The binder covers a face of a bacterial ribosomal subunit interface protein made of several strands and their neighbouring loops. The sequence shown may be just one domain of that target.

Target: MRWQMMFDRVATTGDIKEKFAKKFAGLETYLGRMKDKIGVGFVTLSRGERWGYKVKTMMRLPGKEIVAEGKSETLLSAMDETYNKVSREIRQYLERIREKRKR

Starting nanobody: QVQLVESGGGLVQPGGSLRLSCVDSRSLSGAQAMNWYRQAPGKERELVAALISERYTEYADSVKGRFTISRDNAKNTVYLQMRDLKPEDTAVYYCNLLYGYGYGGDPWGQGTQVTVSS

Backbone model:
Amino acid sequence: MRWQMMFDRVATTGDIKEKFAKKFAGLETYLGRMKDKIGVGFVTLSRGERWGYKVKTMMRLPGKEIVAEGKSETLLSAMDETYNKVSREIRQYLERIREKRKR
Amino acid sequence: QVQLVESGGGLVQPGGSLRLSCVDSRSLSGAQAMNWYRQAPGKERELVAALISERYTEYADSVKGRFTISRDNAKNTVYLQMRDLKPEDTAVYYCNLLYGYGYGGDPWGQGTQVTVSS
């Protein structure tokens, strides 16, 4: 699967791009063989309206759209919050699929 | 086979407006993202607008508030409405549609030139 990143009022340094790419590649681990059926994932990194930073993620799974958002004093912490939310949504989605198989 | 064509560019004065169009031979209903990029001479191609869903549209900071990306599903067309154009907006503009697995790739078109000059 491919990741598209957009930066809004946040510096696009190579270090930040690399850290996000590495973290979000880890989401593919949870997806397993399903990652080949998901075309594109999306990440937007921005400053918060009043304070801090915001990281927003969107991806489409078969029959499910996941949108998650994290907000923190630092960009890396906002990234971690968003990653944790997305990971939880993916795990819940996969559990529903397993139960649907009547096993 | 897959063909993507941009149009609507031209020469305009600063403060002017243009609407770019992008037509793909494939149905837009299969696209996961609809992007506009631009490339000025001697610079790398940069993403300026992305339409990911009806509620998830993103813009580069340099064009926010001036550019609007949209689509017309009936015409299989993606638009970039550009307002309050500035000399620094001068570039070749490219449309790029990202499709899911099995749709034949994500080719680039020839682009359409936008020149903002007094």

Each chain is numbered sequentially, without an antibody numbering scheme. All structures here, and all verdicts on whether a mutation helps, harms or preserves binding, come from computation rather than measurement.

At the start, the binder's CDR2 lies over target Phe42, Lys56 and Met58, while its CDR1 reaches target Gln4 and Arg60 and its CDR3 meets target Arg2 and Val40. Each variant is built on the running best and compared with it.

## Variant 1

Q: What do N35Y in CDR1 and I52F in CDR2 do together?

A: Predicted affinity is lower, so the start stays. Asn35 hydrogen-bonds to target Gln4, and Ile52 rests against target Phe42 and Met58. The two rings may crowd these sites, but the variant has no reliable pose to show it.

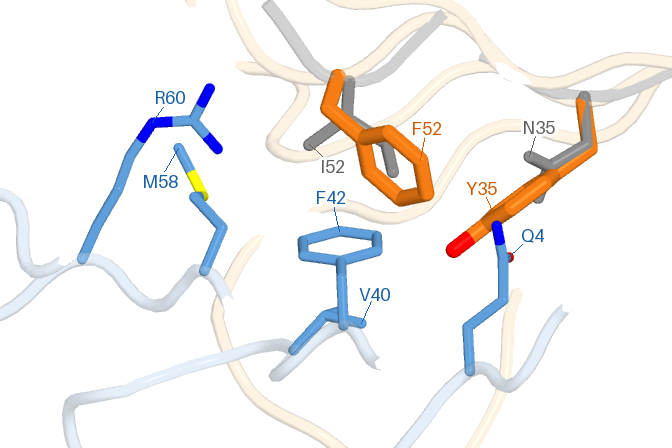
I52F and N35Y laid onto the earlier pose near target Gln4, Phe42 and Met58, with old side chains gray, new ones orange and target residues blue. Dashes in these pictures mark polar contacts in a single prediction; the discussion ignores those that don't recur across predictions.

## Variant 2

Q: How does Y56D in CDR2 fare with Y101H in CDR3?

A: The pair lowers predicted affinity and cannot be placed with confidence. Tyr101 has no stable contact to lose, but Tyr56 lies against target Lys56 and Met58, so removing that ring is the likelier cost.

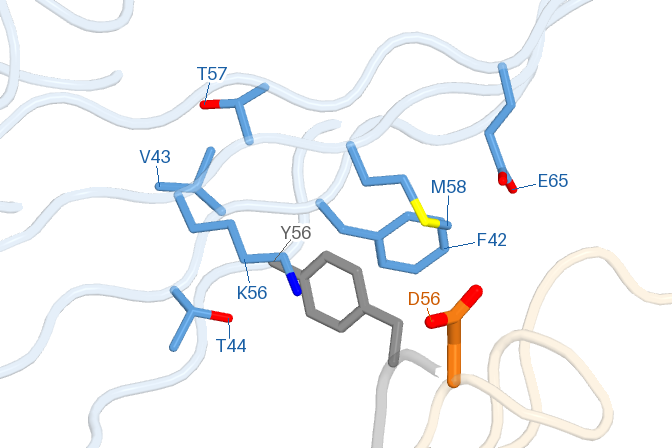
Y56D with target Phe42, Lys56 and Met58.

## Variant 3

Q: What follows from Y56Q with the CDR3 mutations Y99F and D106Y?

A: Predicted affinity is lower, and the pose is uncertain. The ring at 56 goes, as does the acid that lets Asp106 form a salt bridge with target Arg2. Tyr99 bonds to that arginine through its backbone, which phenylalanine could also do. The effects cannot be separated.

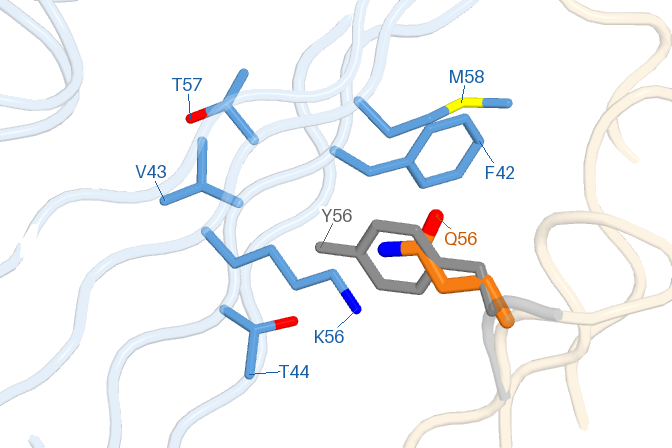
Y56Q laid onto the earlier pose beside target Phe42, Lys56 and Met58.

## Variant 4

Q: What about I52A in CDR2 with Y101S in CDR3?

A: Predicted affinity is much higher, making this the running best. Ala52 gives up target Met58 but keeps the contact with Phe42 and the backbone hydrogen bond to Arg60. Ser101 only grazes target Gly39. The binder's Arg55 gains bonds to target Lys56 and Glu65 and contact with Val67, although Asp106 loses its salt bridge. Smaller side chains may let the loops settle closer, but neither mutation can take sole credit.

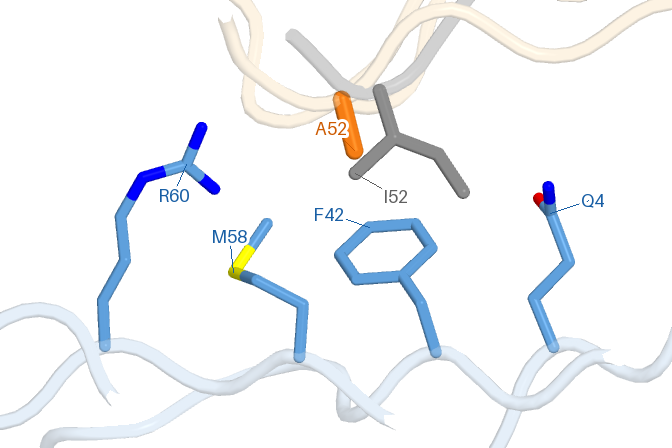
I52A with target Phe42, Met58 and Arg60.

## Variant 5

Q: What does Q32W do in CDR1?

A: It lowers predicted affinity and is set aside. Trp32 retains glutamine's backbone bond to target Arg60 and adds contact with target Ile38, so the contacts do not explain the loss.

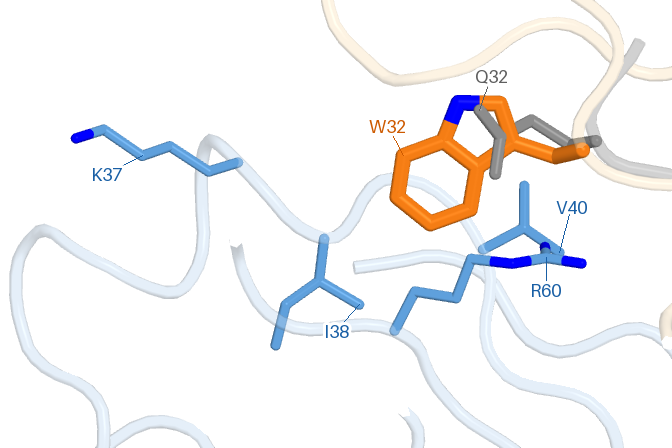
Q32W with target Ile38, Val40 and Arg60.

## Variant 6

Q: How does Y56F compare?

A: Predicted affinity is about the same, and the running best stays. Both rings cover target Phe42, Val43, Lys56, Thr57 and Met58. Tyrosine's hydrogen bonds to target Val43 and Thr44 disappear at no evident cost, suggesting that the ring does the work.

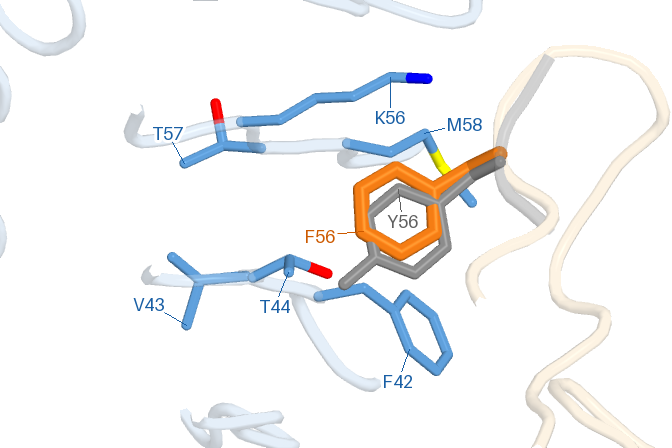
Y56F with target Phe42, Val43, Thr44, Lys56, Thr57 and Met58.

## Variant 7

Q: What happens with A52P?

A: Predicted affinity is far lower, with no dependable pose. Ala52 touches target Phe42 and bonds through its backbone to target Arg60. Proline restricts the backbone and lacks an amide hydrogen, which may upset this arrangement.

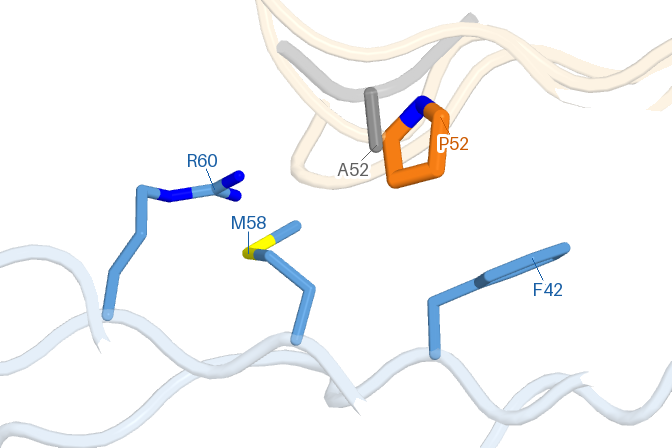
A52P with target Phe42, Met58 and Arg60.

## Variant 8

Q: What is the effect of Y59G in CDR2?

A: It leaves predicted affinity much lower. Tyr59 only brushes target Met6 and Asp8, yet with glycine the binder shifts, losing bonds to target Gln4 and Arg60 while its framework meets target Arg9. The tyrosine may support the binder's own shape.

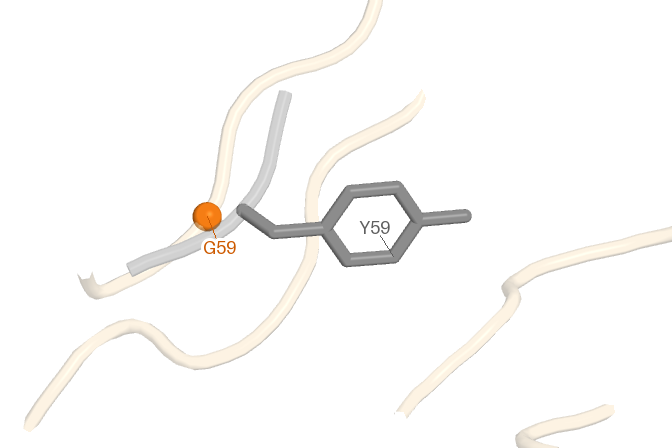
Y59G, with the old binder laid onto the new pose and no target residue close enough to draw.

## Variant 9

Q: How do Q32W and Y56F behave together?

A: Predicted affinity is far lower, so the pair is set aside. Trp32 leans on target Arg60 without the backbone bond. Phe56 keeps its packing but lacks tyrosine's hydrogen bonds, and Arg55 loses its bond to the backbone of target Glu65. These polar losses may add up.

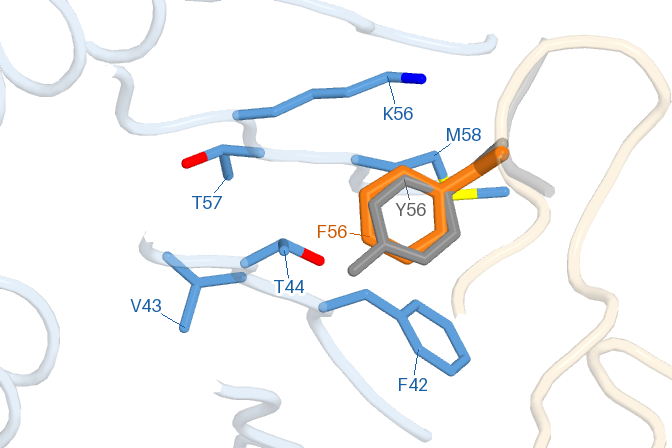
Y56F with target Phe42, Thr44, Lys56 and Met58.

## Variant 10

Q: What if Q32W and Y56F come with E58Q in CDR2?

A: Predicted affinity is higher, and all three enter the running best. Glu58 had a salt bridge with target Lys56. Gln58 instead hydrogen-bonds to target Gln4, Val43 and Thr44 and touches Met6. Trp32 packs against target Ile38, Gly39 and Arg60 with its backbone bond intact, while Phe56 covers the usual patch.

Only E58Q separates this from variant 9, so it makes the difference in this setting. An amide can donate hydrogen bonds to backbone carbonyls, as a carboxylate cannot, and may take over the role of Tyr56's hydroxyl.

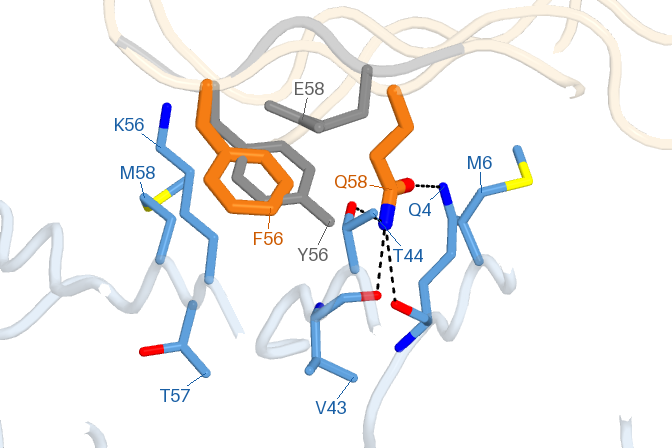
Y56F and E58Q with target Gln4, Met6, Val43, Thr44 and Lys56.

## Variant 11

Q: How does CDR2 respond to A52Y, Q58W and Y59I?

A: Predicted affinity is much lower. The binder sits differently, with Tyr52 on target Met6 and Phe42, Trp58 on target Gln4, Val40 and Phe42, and Ile59 making no lasting contact. The added bulk apparently cannot replace Gln58's hydrogen bonds.

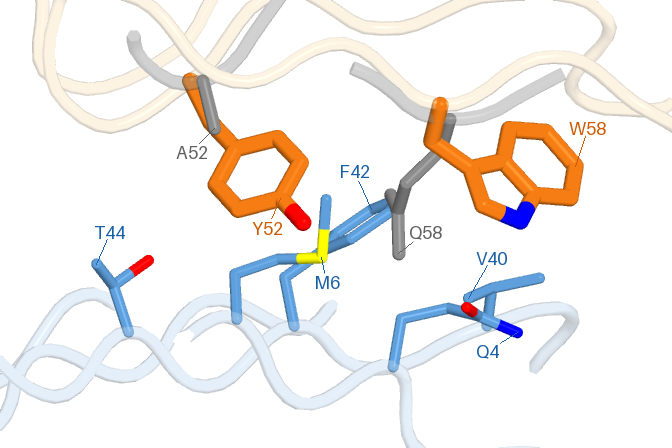
Q58W and A52Y near target Gln4, Met6, Val40 and Phe42, with the old binder laid onto the new pose.

## Variant 12

Q: What does F56D do alone?

A: Predicted affinity ends up lower. The ring's broad contact is gone, and in a different pose Asp56 lies by target Met6 and the like-charged Asp8. This supports the inference that position 56 needs a ring.

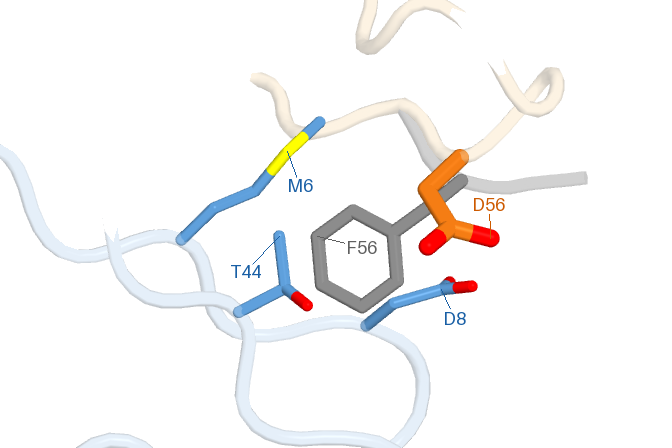
F56D near target Met6 and Asp8, with the old binder laid onto the new pose.

## Variant 13

Q: What comes of G100N in CDR3?

A: Predicted affinity is higher, and Asn100 joins the running best. Neither residue holds a steady contact with the target, so contacts give no direct explanation. Replacing a flexible glycine may steady the loop.

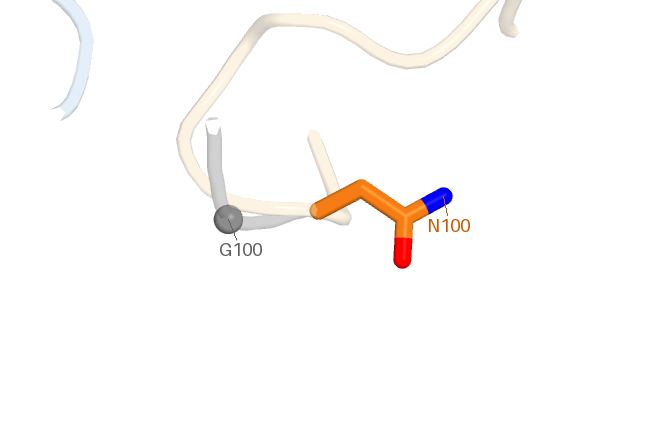
G100N, with no target residue close enough to draw.

## Variant 14

Q: How do N35Q and S101W fare?

A: Together they give lower predicted affinity. Gln35 still bonds to target Gln4. Trp101 keeps serine's backbone pairing with target Val40 and adds contact with target Lys37, Ile38 and Gly39. The contacts leave the drop unexplained.

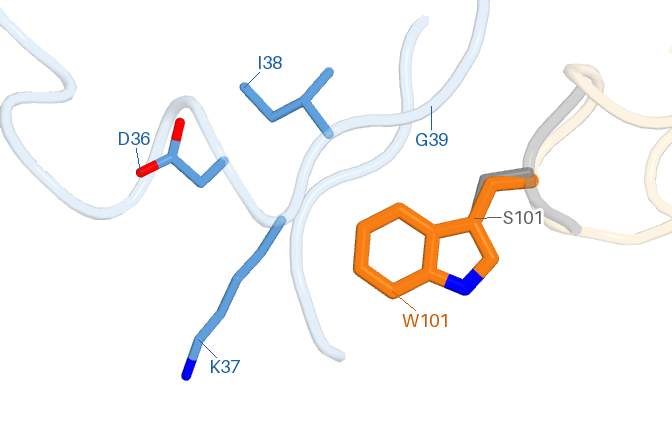
S101W with target Lys37, Ile38 and Gly39.

## Variant 15

Q: What results from W32M, A52I and N100R?

A: Predicted affinity is far lower. Met32 touches target Val40 but loses tryptophan's packing on target Gly39, Phe42 and Arg60. Ile52 regains target Met58, and Arg100 finds no stable partner. The backbone pairing of Ser101 with target Val40 also breaks, though no single mutation can be blamed.

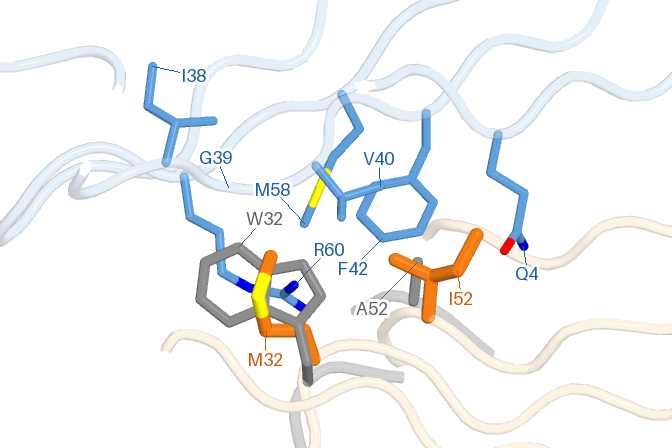
W32M and A52I with target Gly39, Val40, Phe42, Met58 and Arg60.

## Variant 16

Q: What does Y103F do in CDR3?

A: The result is much lower predicted affinity. Phe103 still meets target Arg2 and Val40 but leaves Gly39, and both Trp32 and Ser101 lose their bonds to the backbone of target Val40. The hydroxyl may help organize this corner, although it shows no hydrogen bond of its own to the target.

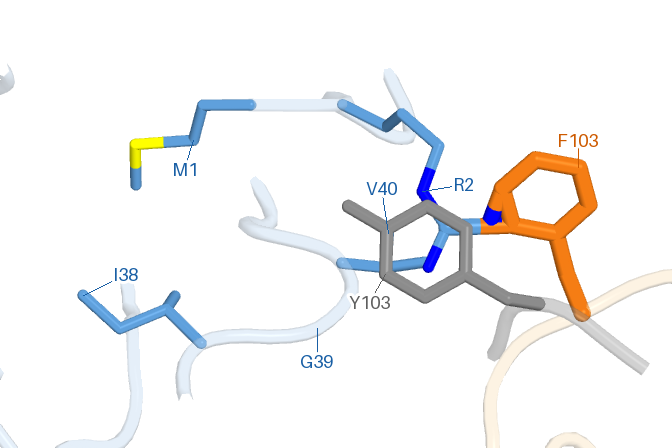
Y103F with target Arg2, Gly39 and Val40.

## Variant 17

Q: What about N35D with Y59F?

A: Predicted affinity is far lower, and no convincing pose emerges. Aspartate puts a charge where Asn35 bonds to target Gln4, and Phe59 removes a hydroxyl from a residue that scarcely reaches target Met6. Either could be responsible.

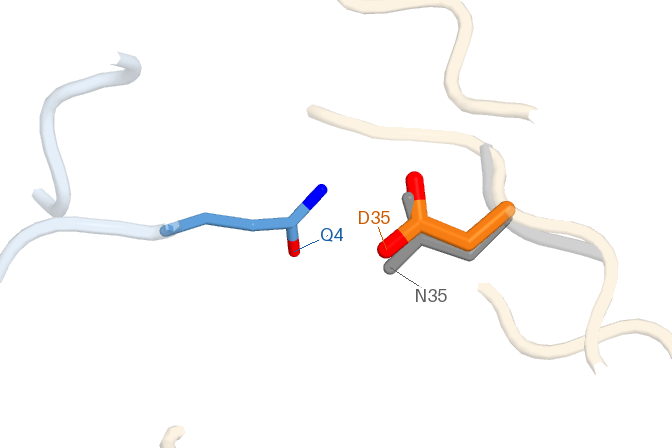
N35D laid onto the earlier pose beside target Gln4.

## Variant 18

Q: How do W32M, F56Y and Y103G combine?

A: They make predicted affinity much lower. Tyr56 recovers its bonds to target Val43 and Thr44, but Met32 loses target Phe42 and Gly103 hardly reaches target Arg2. Ser101 again loses its pairing with target Val40. The two missing rings probably outweigh the restored hydroxyl.

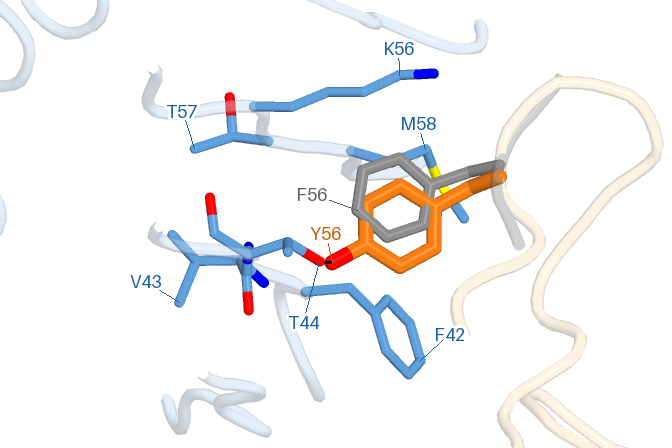
F56Y with target Val43, Thr44, Lys56 and Met58.

## Variant 19

Q: What happens with A52I, R55E and Y59V in CDR2?

A: Predicted affinity is far lower, without a trustworthy pose. Arg55 forms a salt bridge with target Glu65 and touches target Val67, so glutamate would plausibly be repelled. Enlarging residue 52 and removing the ring at 59 may contribute.

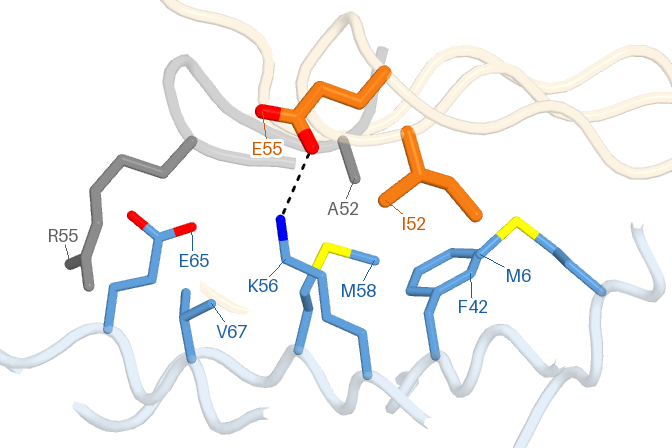
A52I and R55E with target Phe42, Glu65 and Val67.

## What this target wants

The overall best is variant 13, carrying Q32W, I52A, Y56F, E58Q, G100N and Y101S. Its modelled interface is confident, and its predicted affinity is far higher than the start's.

Final design: QVQLVESGGGLVQPGGSLRLSCVDSRSLSGAWAMNWYRQAPGKERELVAALASERFTQYADSVKGRFTISRDNAKNTVYLQMRDLKPEDTAVYYCNLLYNSGYGGDPWGQGTQVTVSS

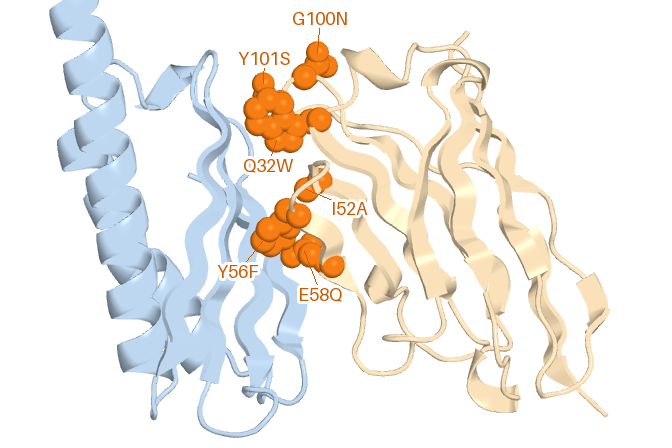
The final complex, with the target pale blue, the binder pale orange and side chains that differ from the start as orange spheres.

On the target's strands, the predictions favor an aromatic ring at binder position 56 over target Phe42, Lys56 and Met58, with a small alanine at 52. They favor neutral amides at 35 and 58 facing target Gln4, and a positive charge at 55 opposite target Glu65.

At the target's loop around Gly39 and Val40, they favor Tyr103, a small Ser101 that pairs backbone to backbone, and Trp32, which appears in an improved design only alongside Phe56 and Gln58. Asn100 and Tyr59 seem to matter indirectly.

The predictions argue against proline at 52, aspartate at 56, glycine at 59 and phenylalanine at 103. Bulk at 35, 52 or 58 and an acid at 35 or 55 also look unfavorable, though these appear only in combinations.